Reading a charged helix and its loop: a nanobody against a YdhR family protein

How does a binder grip a surface that offers opposite charges, a greasy patch and bare backbone all at once? The target here is a YdhR family protein from Mycobacteriales, possibly one domain of it. One of its helices presents Lys72 between Asp69 and Asp73. Close by, Met66, Met75 and Leu83 form an oily patch, and the loop from Arg77 to Leu83 exposes backbone that can hydrogen-bond. The binder is a nanobody, a single antibody domain that makes contact mainly through three loops, CDR1 to CDR3. Structures and binding effects alike are computed here; none has been measured.

Target sequence: MHAQLITYKPAGIDNDRYAAEFIEPFTEYFAGLDTLVTKVWFGSPDTPVHGGFYVWQNKEAMDAFMSSDAAKDIMSREYITELTSQDWPVNVPSSIRSRGLSEANAV

Starting nanobody: QVQLVESGGGLVQPGGRLRLSCAASGFTFSTAYMQWYRQSPGTERELVAAIGKDGGFTDYGDSVKGRFTISRDNAKTTVYLEMNSLKPEDTATYYCSAYSRGTEYWGRGTQVTVSS

A model of the two together, with the target as the first chain:
């Protein structure tokens, strides 16, 4: 399993357009992505930093997403600014023990 | 008309360095996701490096991390690849790519040959 933190700052788009054009479609995209173990979305209309914490099945799954048309589309959206990404291998036993992962998701 | 023109390729000895340039026109460069790919004969293209708008995000293929650096100059509409500590395995045609407004554009490539 491989963890990823992506952060960015939405700018130059109102909250309704951001929700309709970005949050809703990409919520459905990630919900259908079989190689994604979990994603915790963060940020609210009142906060400048948005993003997600991802757990991928493996590093190869993360790399496939980052080179996908979906990731390229995200990276090229005018209102997605200051995007960063960091990633790490997951400590699976500790993450299960502290309820960060379920045993059913830890394969 | 979109154009991506790579330059700076050539023959270099192992341990050498090169700087590739990709001059871009015909699209909004400042928001484009810019990439370098490479391909050797008989292989699939592989990602070498990528850079987001403003240079705030960079990504590298595992085999080039720590040796190659991608950068961009939005005023000159140009993306660069600084290639250090070159190895024979880096021999390939290097392609510039831009992703802009749902479309991916490709240059014609520049040859890099690392050989003694």
């Amino acid at each position: 399993m491989h963890a990823q933190l992506i952060t960015y700052k939405p700018a130059g788009i109102d909250n309704d357009r951001y929700a309709a054009e970005f949050i809703e479609p990409f919520t459905e995209y990630f919900a259908g992505l079989d190689t994604l173990v979990t994603k915790v979305w963060f940020g609210s209309p009142d906060t400048p930093v948005h993003g997600g914490f991802y757990v991928w099945q493996n590093k190869e799954a993360m790399d496939a997403f980052m080179s996908s048309d979906a990731a390229k589309d995200i990276m090229s959206r005018e209102y997605i600014t200051e995007l960063t990404s960091q990633d790490w291998p997951v400590n699976v036993p500790s993450s299960i023990r502290s309820r960060g992962l379920s045993e059913a998701n830890a394969v | 008309q979109v154009q991506l023109v790579e330059s700076g390729g050539g023959l270099v000895q192992p341990g050498g360095r090169l700087r590739l340039s990709c001059a871009a026109s015909g699209f909004t460069f400042s928001t484009a996701y810019m990439q370098w790919y490479r391909q050797s004969p008989g292989t699939e293209r592989e990602l070498v490096a990528a850079i987001g708008k403003d240079g705030g995000f960079t990504d590298y293929g595992d085999s080039v991390k720590g040796r190659f650096t991608i950068s961009r100059d939005n005023a000159k509409t140009t993306v660069y690849l600084e290639m250090n500590s070159l190895k024979p395995e880096d021999t390939a045609t290097y392609y510039c790519s831009a992703y802009s407004r749902g479309t991916e554009y490709w240059g014609r490539g520049t040859q890099v040959t690392v050989s003694s």

Residues are numbered sequentially along each chain. In the starting model, the binder's Tyr33 lies on the target's Lys72 and Met75, Phe57 fills the oily patch, and Glu104 forms a salt bridge with Lys72. Each round tests a replacement on the template, meaning the best-ranked design so far.

1. Say whether K53S raises binding. In CDR2, the binder's Lys53 hydrogen-bonds through its side chain to the target backbone at Met75, Arg77 and Ile80, and rests against Glu78.
Result: It doesn't; predicted binding falls sharply, and the template stays. The model doesn't place Ser53 reliably, so its contacts can't be read. Serine is short and uncharged, and probably can't replace lysine's reach.

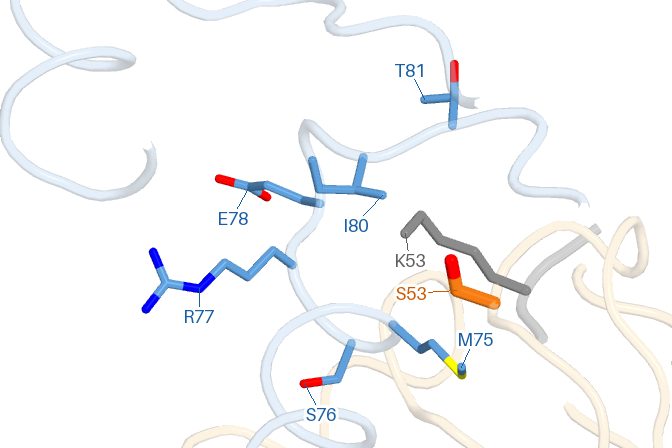
Close-up of K53S with target residues Met75 to Thr81; the old side chain is gray, the new one orange and the target blue. Dashes in these pictures mark polar contacts in a single prediction; the text follows the consensus of the predictions, so the two can differ.

2. I'd be much obliged if you could tell me whether G56A improves the binder's affinity for the target. Gly56, also in CDR2, only grazes the target's Leu83.
Result: Yes, predicted affinity improves, and G56A joins the template. Ala56 now sits against Glu82, and the neighboring Phe57 gains a backbone-to-backbone hydrogen bond with Leu83, while Lys53 loses its bond at Arg77. The added methyl group likely provides contact that glycine can't.

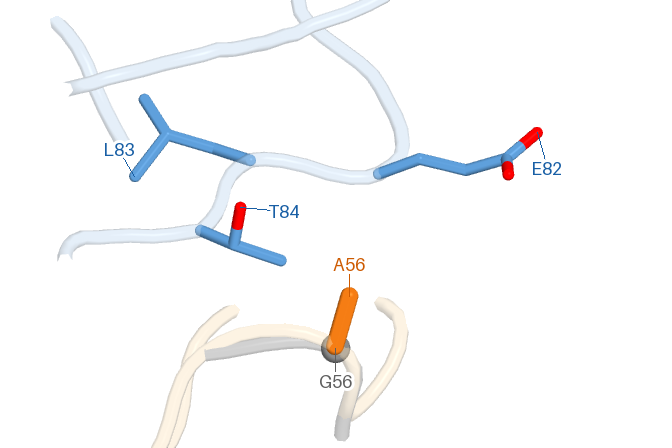
Close-up of G56A beside target residues Glu82, Leu83 and Thr84.

3. Tell me whether the Y99D/E104N variant gains or loses affinity for the target. Both positions are in CDR3: Tyr99 lies on Lys72 and Asp73, and Glu104 forms a salt bridge with Lys72.
Result: Neither; predicted affinity is about unchanged, and the template stays. Asp99 still touches Lys72, but Asn104 has no lasting contact. New hydrogen bonds from Tyr37 to Lys72, and from Lys53 to the backbone of Met75 and Arg77, may offset the lost salt bridge.

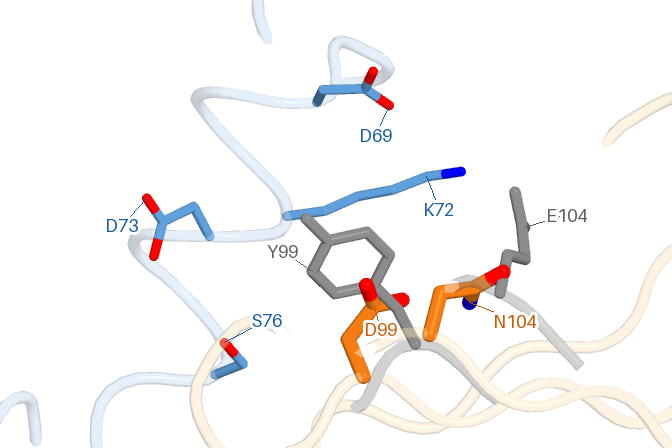
Close-up of Y99D/E104N near target residues Asp69, Lys72, Asp73 and Ser76.

4. Does F57Y strengthen how the binder holds onto the target? Phe57 covers Met66, Met75, Leu83 and Ser85, and its backbone pairs with Leu83.
Result: No, predicted binding stays roughly where it was, and so does the template. Tyr57 keeps every one of those contacts, which fits a swap that preserves the aromatic ring.

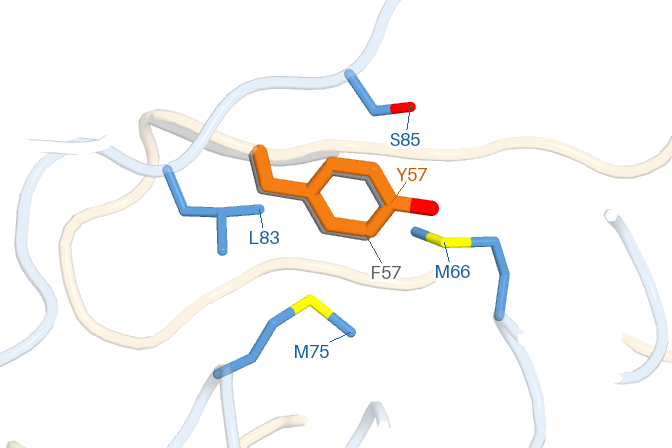
Close-up of F57Y over target residues Met66, Met75, Leu83 and Ser85.

5. Briefly: K53R and binding? In the current template, Lys53 leans on Glu78 and hydrogen-bonds to the backbone of Ile80.
Result: Impairs it, by a wide predicted margin; the template stays. Arg53 bonds instead to the backbone of Arg77 and Glu78. The positive charge survives, so charge alone doesn't seem to be enough; arginine's bulkier end may fit this loop poorly.

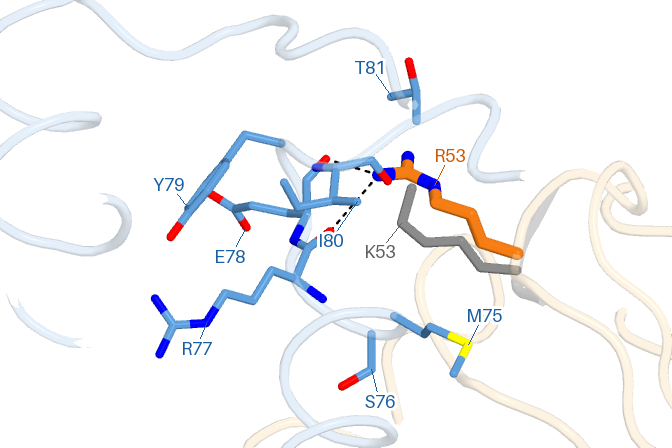
Close-up of K53R along the target loop, Met75 to Thr81.

6. Say whether D54G/A56G raises binding. Asp54's side chain hydrogen-bonds to the backbone of Glu82, and Ala56 rests on the same residue.
Result: It doesn't; it lowers predicted binding severely, and the template stays. Neither glycine is placed with confidence. Both side chains that meet Glu82 are gone, a plausible cause, though this pair can't show which loss matters more.

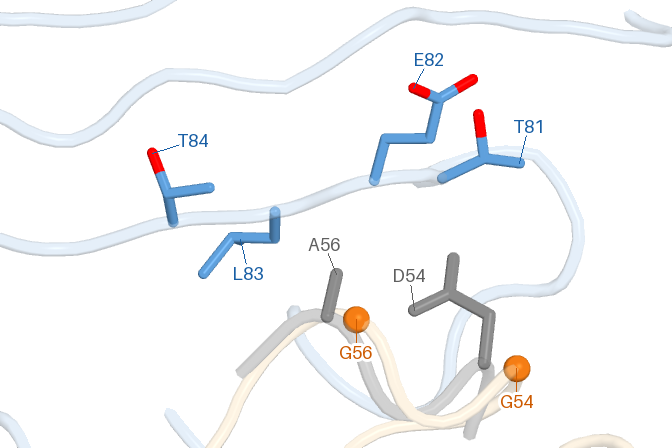
Close-up of D54G/A56G near target residues Thr81 to Thr84.

7. I'd be much obliged if you could tell me whether G52S/F57Y improves affinity. Gly52 has no lasting contact with the target, while Phe57 covers the oily patch as before.
Result: Yes, predicted affinity improves, and both replacements join the template. Ser52 just brushes Met75, Tyr57 keeps its predecessor's contacts, and Lys53 regains hydrogen bonds to the backbone of Met75 and Arg77. Since F57Y alone is flat on this same template, the gain appears to need Ser52, alone or together with Tyr57.

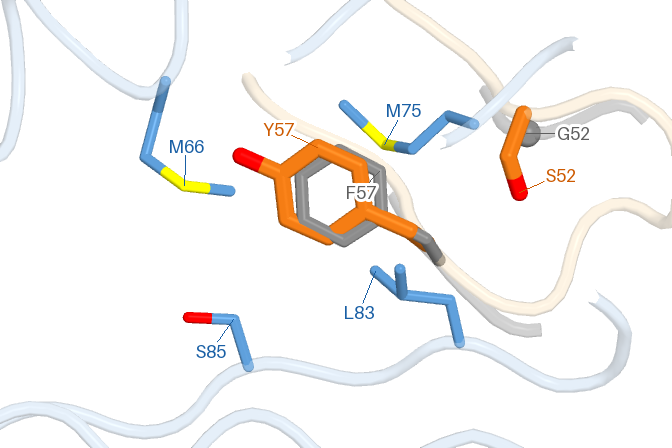
Close-up of G52S/F57Y with target residues Met66, Met75, Leu83 and Ser85.

8. Tell me whether the R101K variant gains or loses affinity. Arg101, in CDR3, makes no lasting contact in this template.
Result: Neither; predicted affinity is about the same, and the template stays. Lys101 makes no lasting contact either, and the positive charge is kept, so little change is expected.

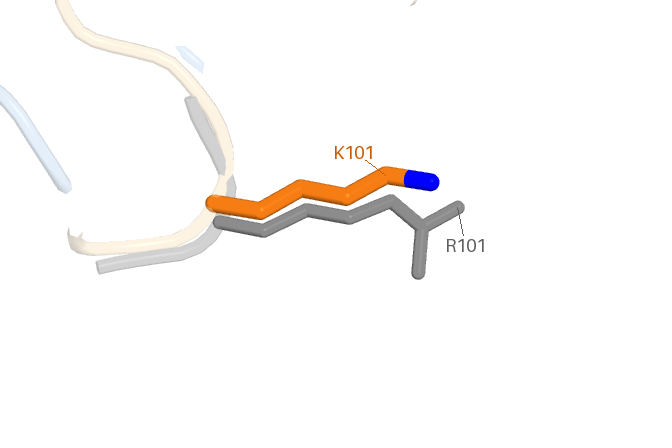
Close-up of R101K, with no target residue near enough to be drawn.

9. Does A56V strengthen the hold on the target? Ala56 rests on Glu82.
Result: No, predicted binding is roughly level, and the template stays. Val56 also rests on Glu82, though Tyr57 loses its backbone bond with Leu83. Any benefit of the larger side chain may be cancelled by that loss.

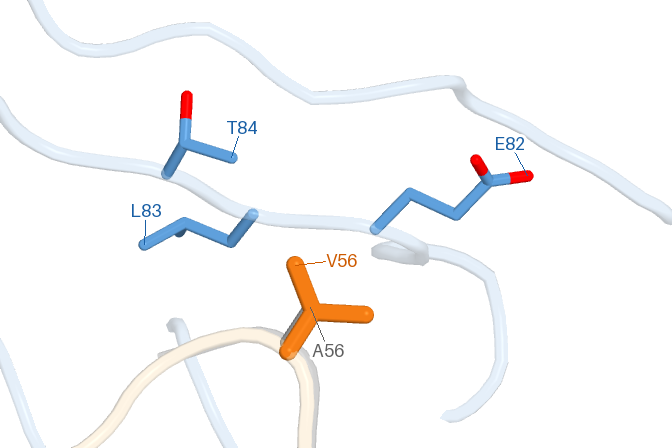
Close-up of A56V beside target residues Glu82, Leu83 and Thr84.

10. Briefly: Y33T and binding? In CDR1, Tyr33 lies across Lys72 and Met75.
Result: Impairs it, with a large predicted drop; the template stays. Thr33 only skims Met75 and Ser76. Other contacts appear, including a salt bridge between Arg101 and Glu78, but they evidently don't compensate. Losing the broad aromatic ring is the likely reason.

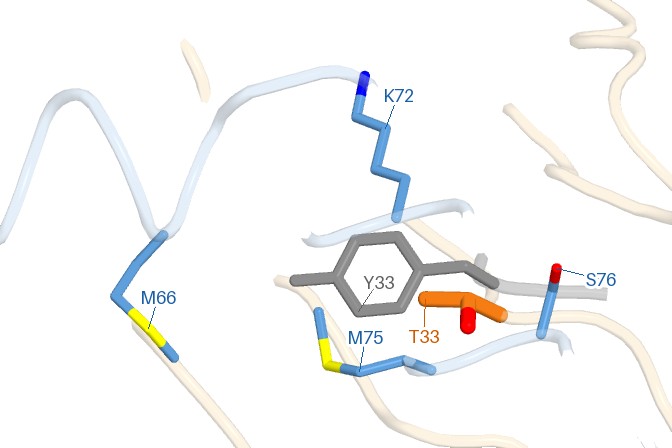
Close-up of Y33T near target residues Met66, Lys72, Met75 and Ser76.

11. Say whether D54Y raises binding. Asp54 hydrogen-bonds to the backbone of Glu82.
Result: It doesn't; it lowers predicted binding greatly, and the template stays. The model is unsure where Tyr54 goes. A large ring in place of a compact, charged side chain probably can't preserve that bond.

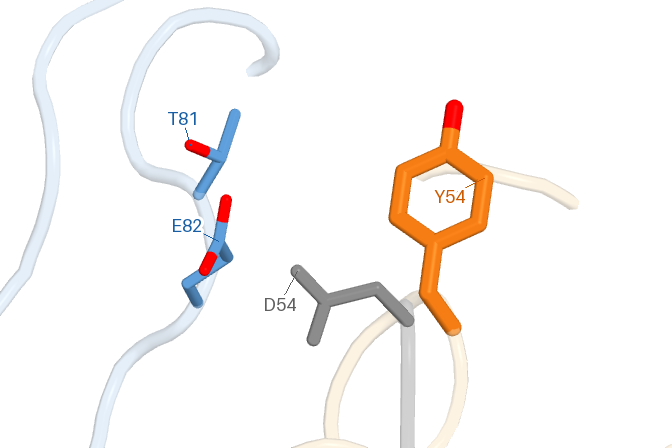
Close-up of D54Y with target residues Thr81 and Glu82.

12. I'd be much obliged if you could tell me whether D54I improves affinity. The same bond from Asp54 to the backbone of Glu82 is at stake.
Result: No, predicted affinity drops steeply, and the template stays. Ile54 has no dependable placement, and its hydrocarbon side chain can't hydrogen-bond at all.

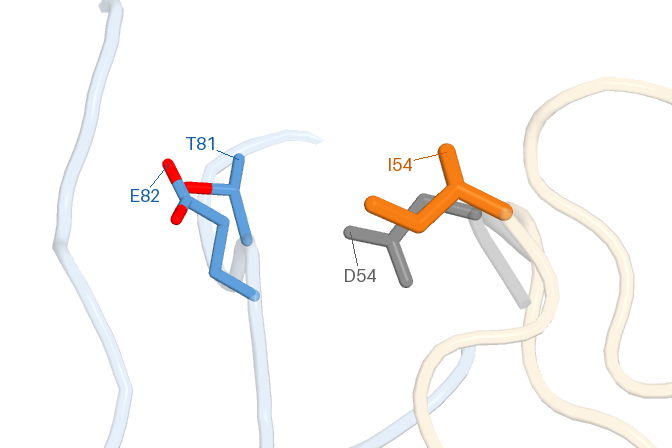
Close-up of D54I with target residues Thr81 and Glu82.

13. Tell me whether the Y33D/A56Y variant gains or loses affinity. Tyr33 covers Lys72 and Met75; Ala56 touches Glu82.
Result: It loses affinity, by a large predicted margin, and the template stays. Neither new side chain is confidently positioned. Asp33 lacks the ring that covers Met75, which may explain much of the loss, but the share due to Tyr56 can't be separated.

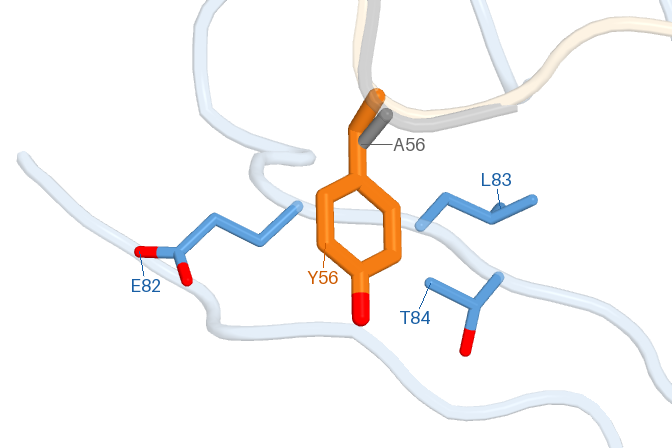
Close-up of A56Y, laid onto the earlier design's pose, near target residues Glu82, Leu83 and Thr84.

14. Does Y57Q/Y99K strengthen binding? Tyr57 covers Met66, Met75, Leu83 and Ser85, while Tyr99 lies on Asp69, Lys72 and Asp73.
Result: No, predicted binding gets much weaker, and the template stays. Both new side chains lack a trustworthy position. Polar Gln57 is probably a poor substitute for an aromatic ring over the oily patch, though the pair leaves Lys99's part unresolved.

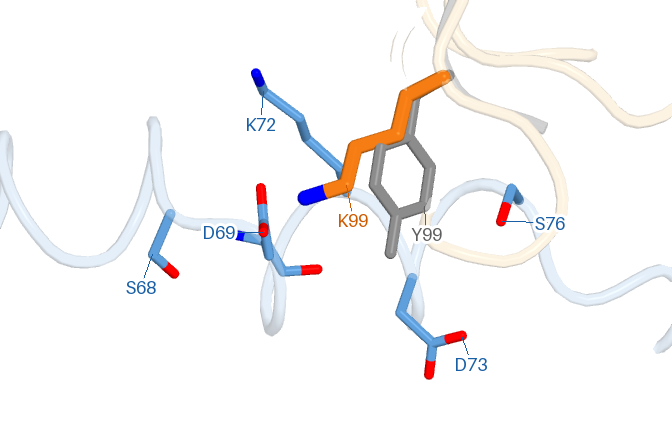
Close-up of Y99K, laid onto the earlier design's pose, near target residues Ser68, Asp69, Lys72, Asp73 and Ser76.

15. Briefly: T31N/Y99N and binding? Thr31, in CDR1, rests on Glu78; Tyr99 lies on Asp69, Lys72 and Asp73.
Result: Improves it, as predicted, and both replacements join the template. Asn31 lightly touches Met75, Ser76 and Glu78, while Asn99 keeps only Lys72. Tyr37 gains a hydrogen bond to Lys72, and Lys53 gains one to the backbone of Glu78. A small polar side chain may suit the charged helix at position 99, but the pair doesn't show which replacement helps.

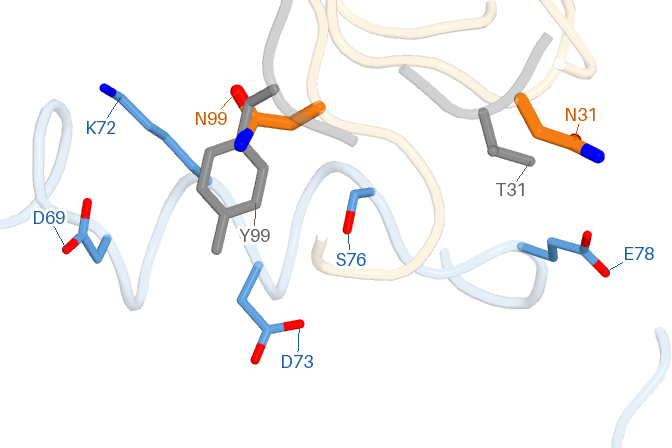
Close-up of T31N/Y99N near target residues Asp69, Lys72, Asp73, Ser76 and Glu78.

16. Say whether N99Q raises binding. Asn99 sits on Lys72.
Result: It doesn't; it lowers predicted binding, and the template stays. Gln99 reaches both Lys72 and Ser76, yet the backbone hydrogen bonds from Arg101 and Gly102 to Ser76 vanish. The longer side chain may disturb that neighboring stretch.

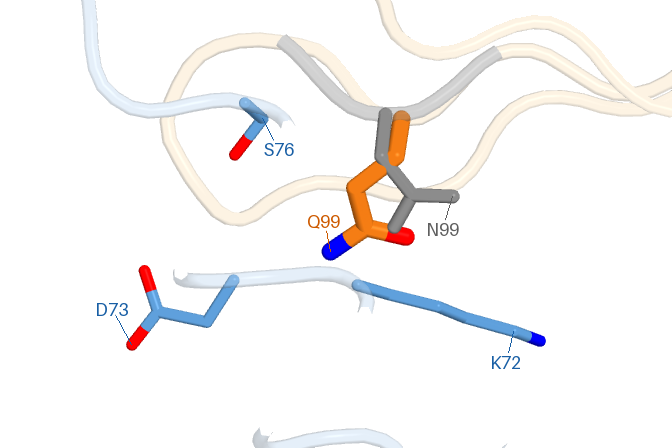
Close-up of N99Q with target residues Lys72, Asp73 and Ser76.

17. I'd be much obliged if you could tell me whether N31S improves affinity. Asn31 lightly touches Met75, Ser76 and Glu78.
Result: No, predicted affinity is about steady, and the template stays. Ser31 rests on Glu78 instead. Both side chains are small and polar, which may be why the exchange matters little.

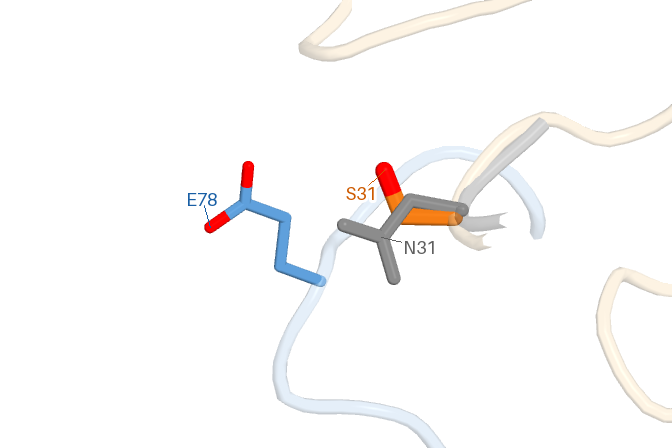
Close-up of N31S beside target residue Glu78.

18. Tell me whether the K53G variant gains or loses affinity. Lys53 now bonds to the backbone of Arg77, Glu78 and Ile80, and rests on Thr81.
Result: It loses affinity, with a large predicted fall, and the template stays. Gly53 makes no lasting contact, the whole binder shifts, and Arg101 loses its backbone bond with Ser76. Glycine has no side chain with which to replace lysine's bonds.

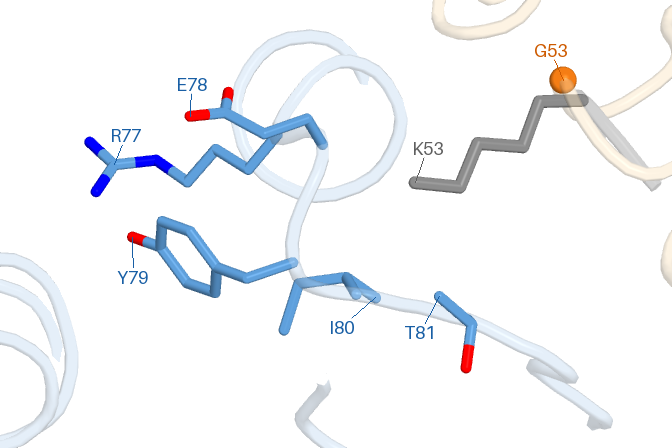
Close-up of K53G along the target loop, Arg77 to Thr81.

The overall best is therefore the template from round 15, carrying T31N, G52S, G56A, F57Y and Y99N. It is predicted to bind far better than the starting design, with moderate confidence in its modelled interface.

Final nanobody: QVQLVESGGGLVQPGGRLRLSCAASGFTFSNAYMQWYRQSPGTERELVAAISKDGAYTDYGDSVKGRFTISRDNAKTTVYLEMNSLKPEDTATYYCSANSRGTEYWGRGTQVTVSS

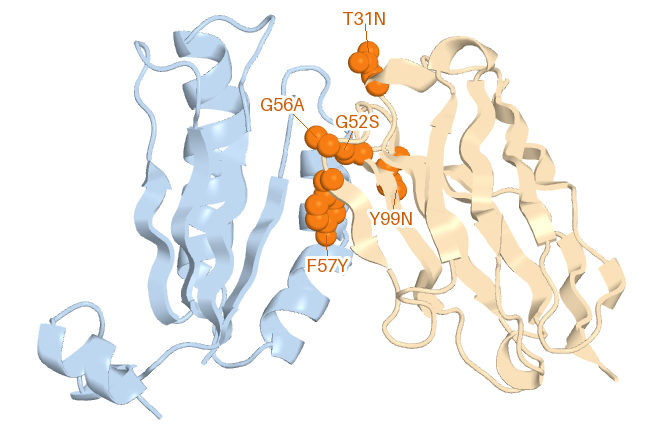
The whole final complex, with the target pale blue, the binder pale orange and the side chains that differ from the start shown as orange spheres.

What does this target want from a binder? The predictions favor a lysine at position 53, whose side chain bonds to the loop's backbone; serine, arginine and glycine all fare far worse. They favor aspartate at 54, facing the backbone of Glu82, since tyrosine and isoleucine each cost a great deal. Position 33 calls for a broad aromatic side chain over Lys72 and Met75, and threonine is a poor stand-in.

Position 57 also appears to want an aromatic ring on the oily patch. Phenylalanine and tyrosine perform alike, while glutamine fails, though only in a pair. At 56, alanine beats glycine and valine matches alanine; tyrosine there is doubtful, having been tried only alongside another replacement. Serine at 52 looks helpful, perhaps only with Tyr57. At 99, asparagine is favored over glutamine, but its advantage over tyrosine is seen only together with T31N. Position 31 accepts asparagine or serine equally.

What to avoid, then, is trimming or swapping Lys53 or Asp54, removing the ring at 33, and assuming that a similar charge or an extra contact guarantees a better predicted fit.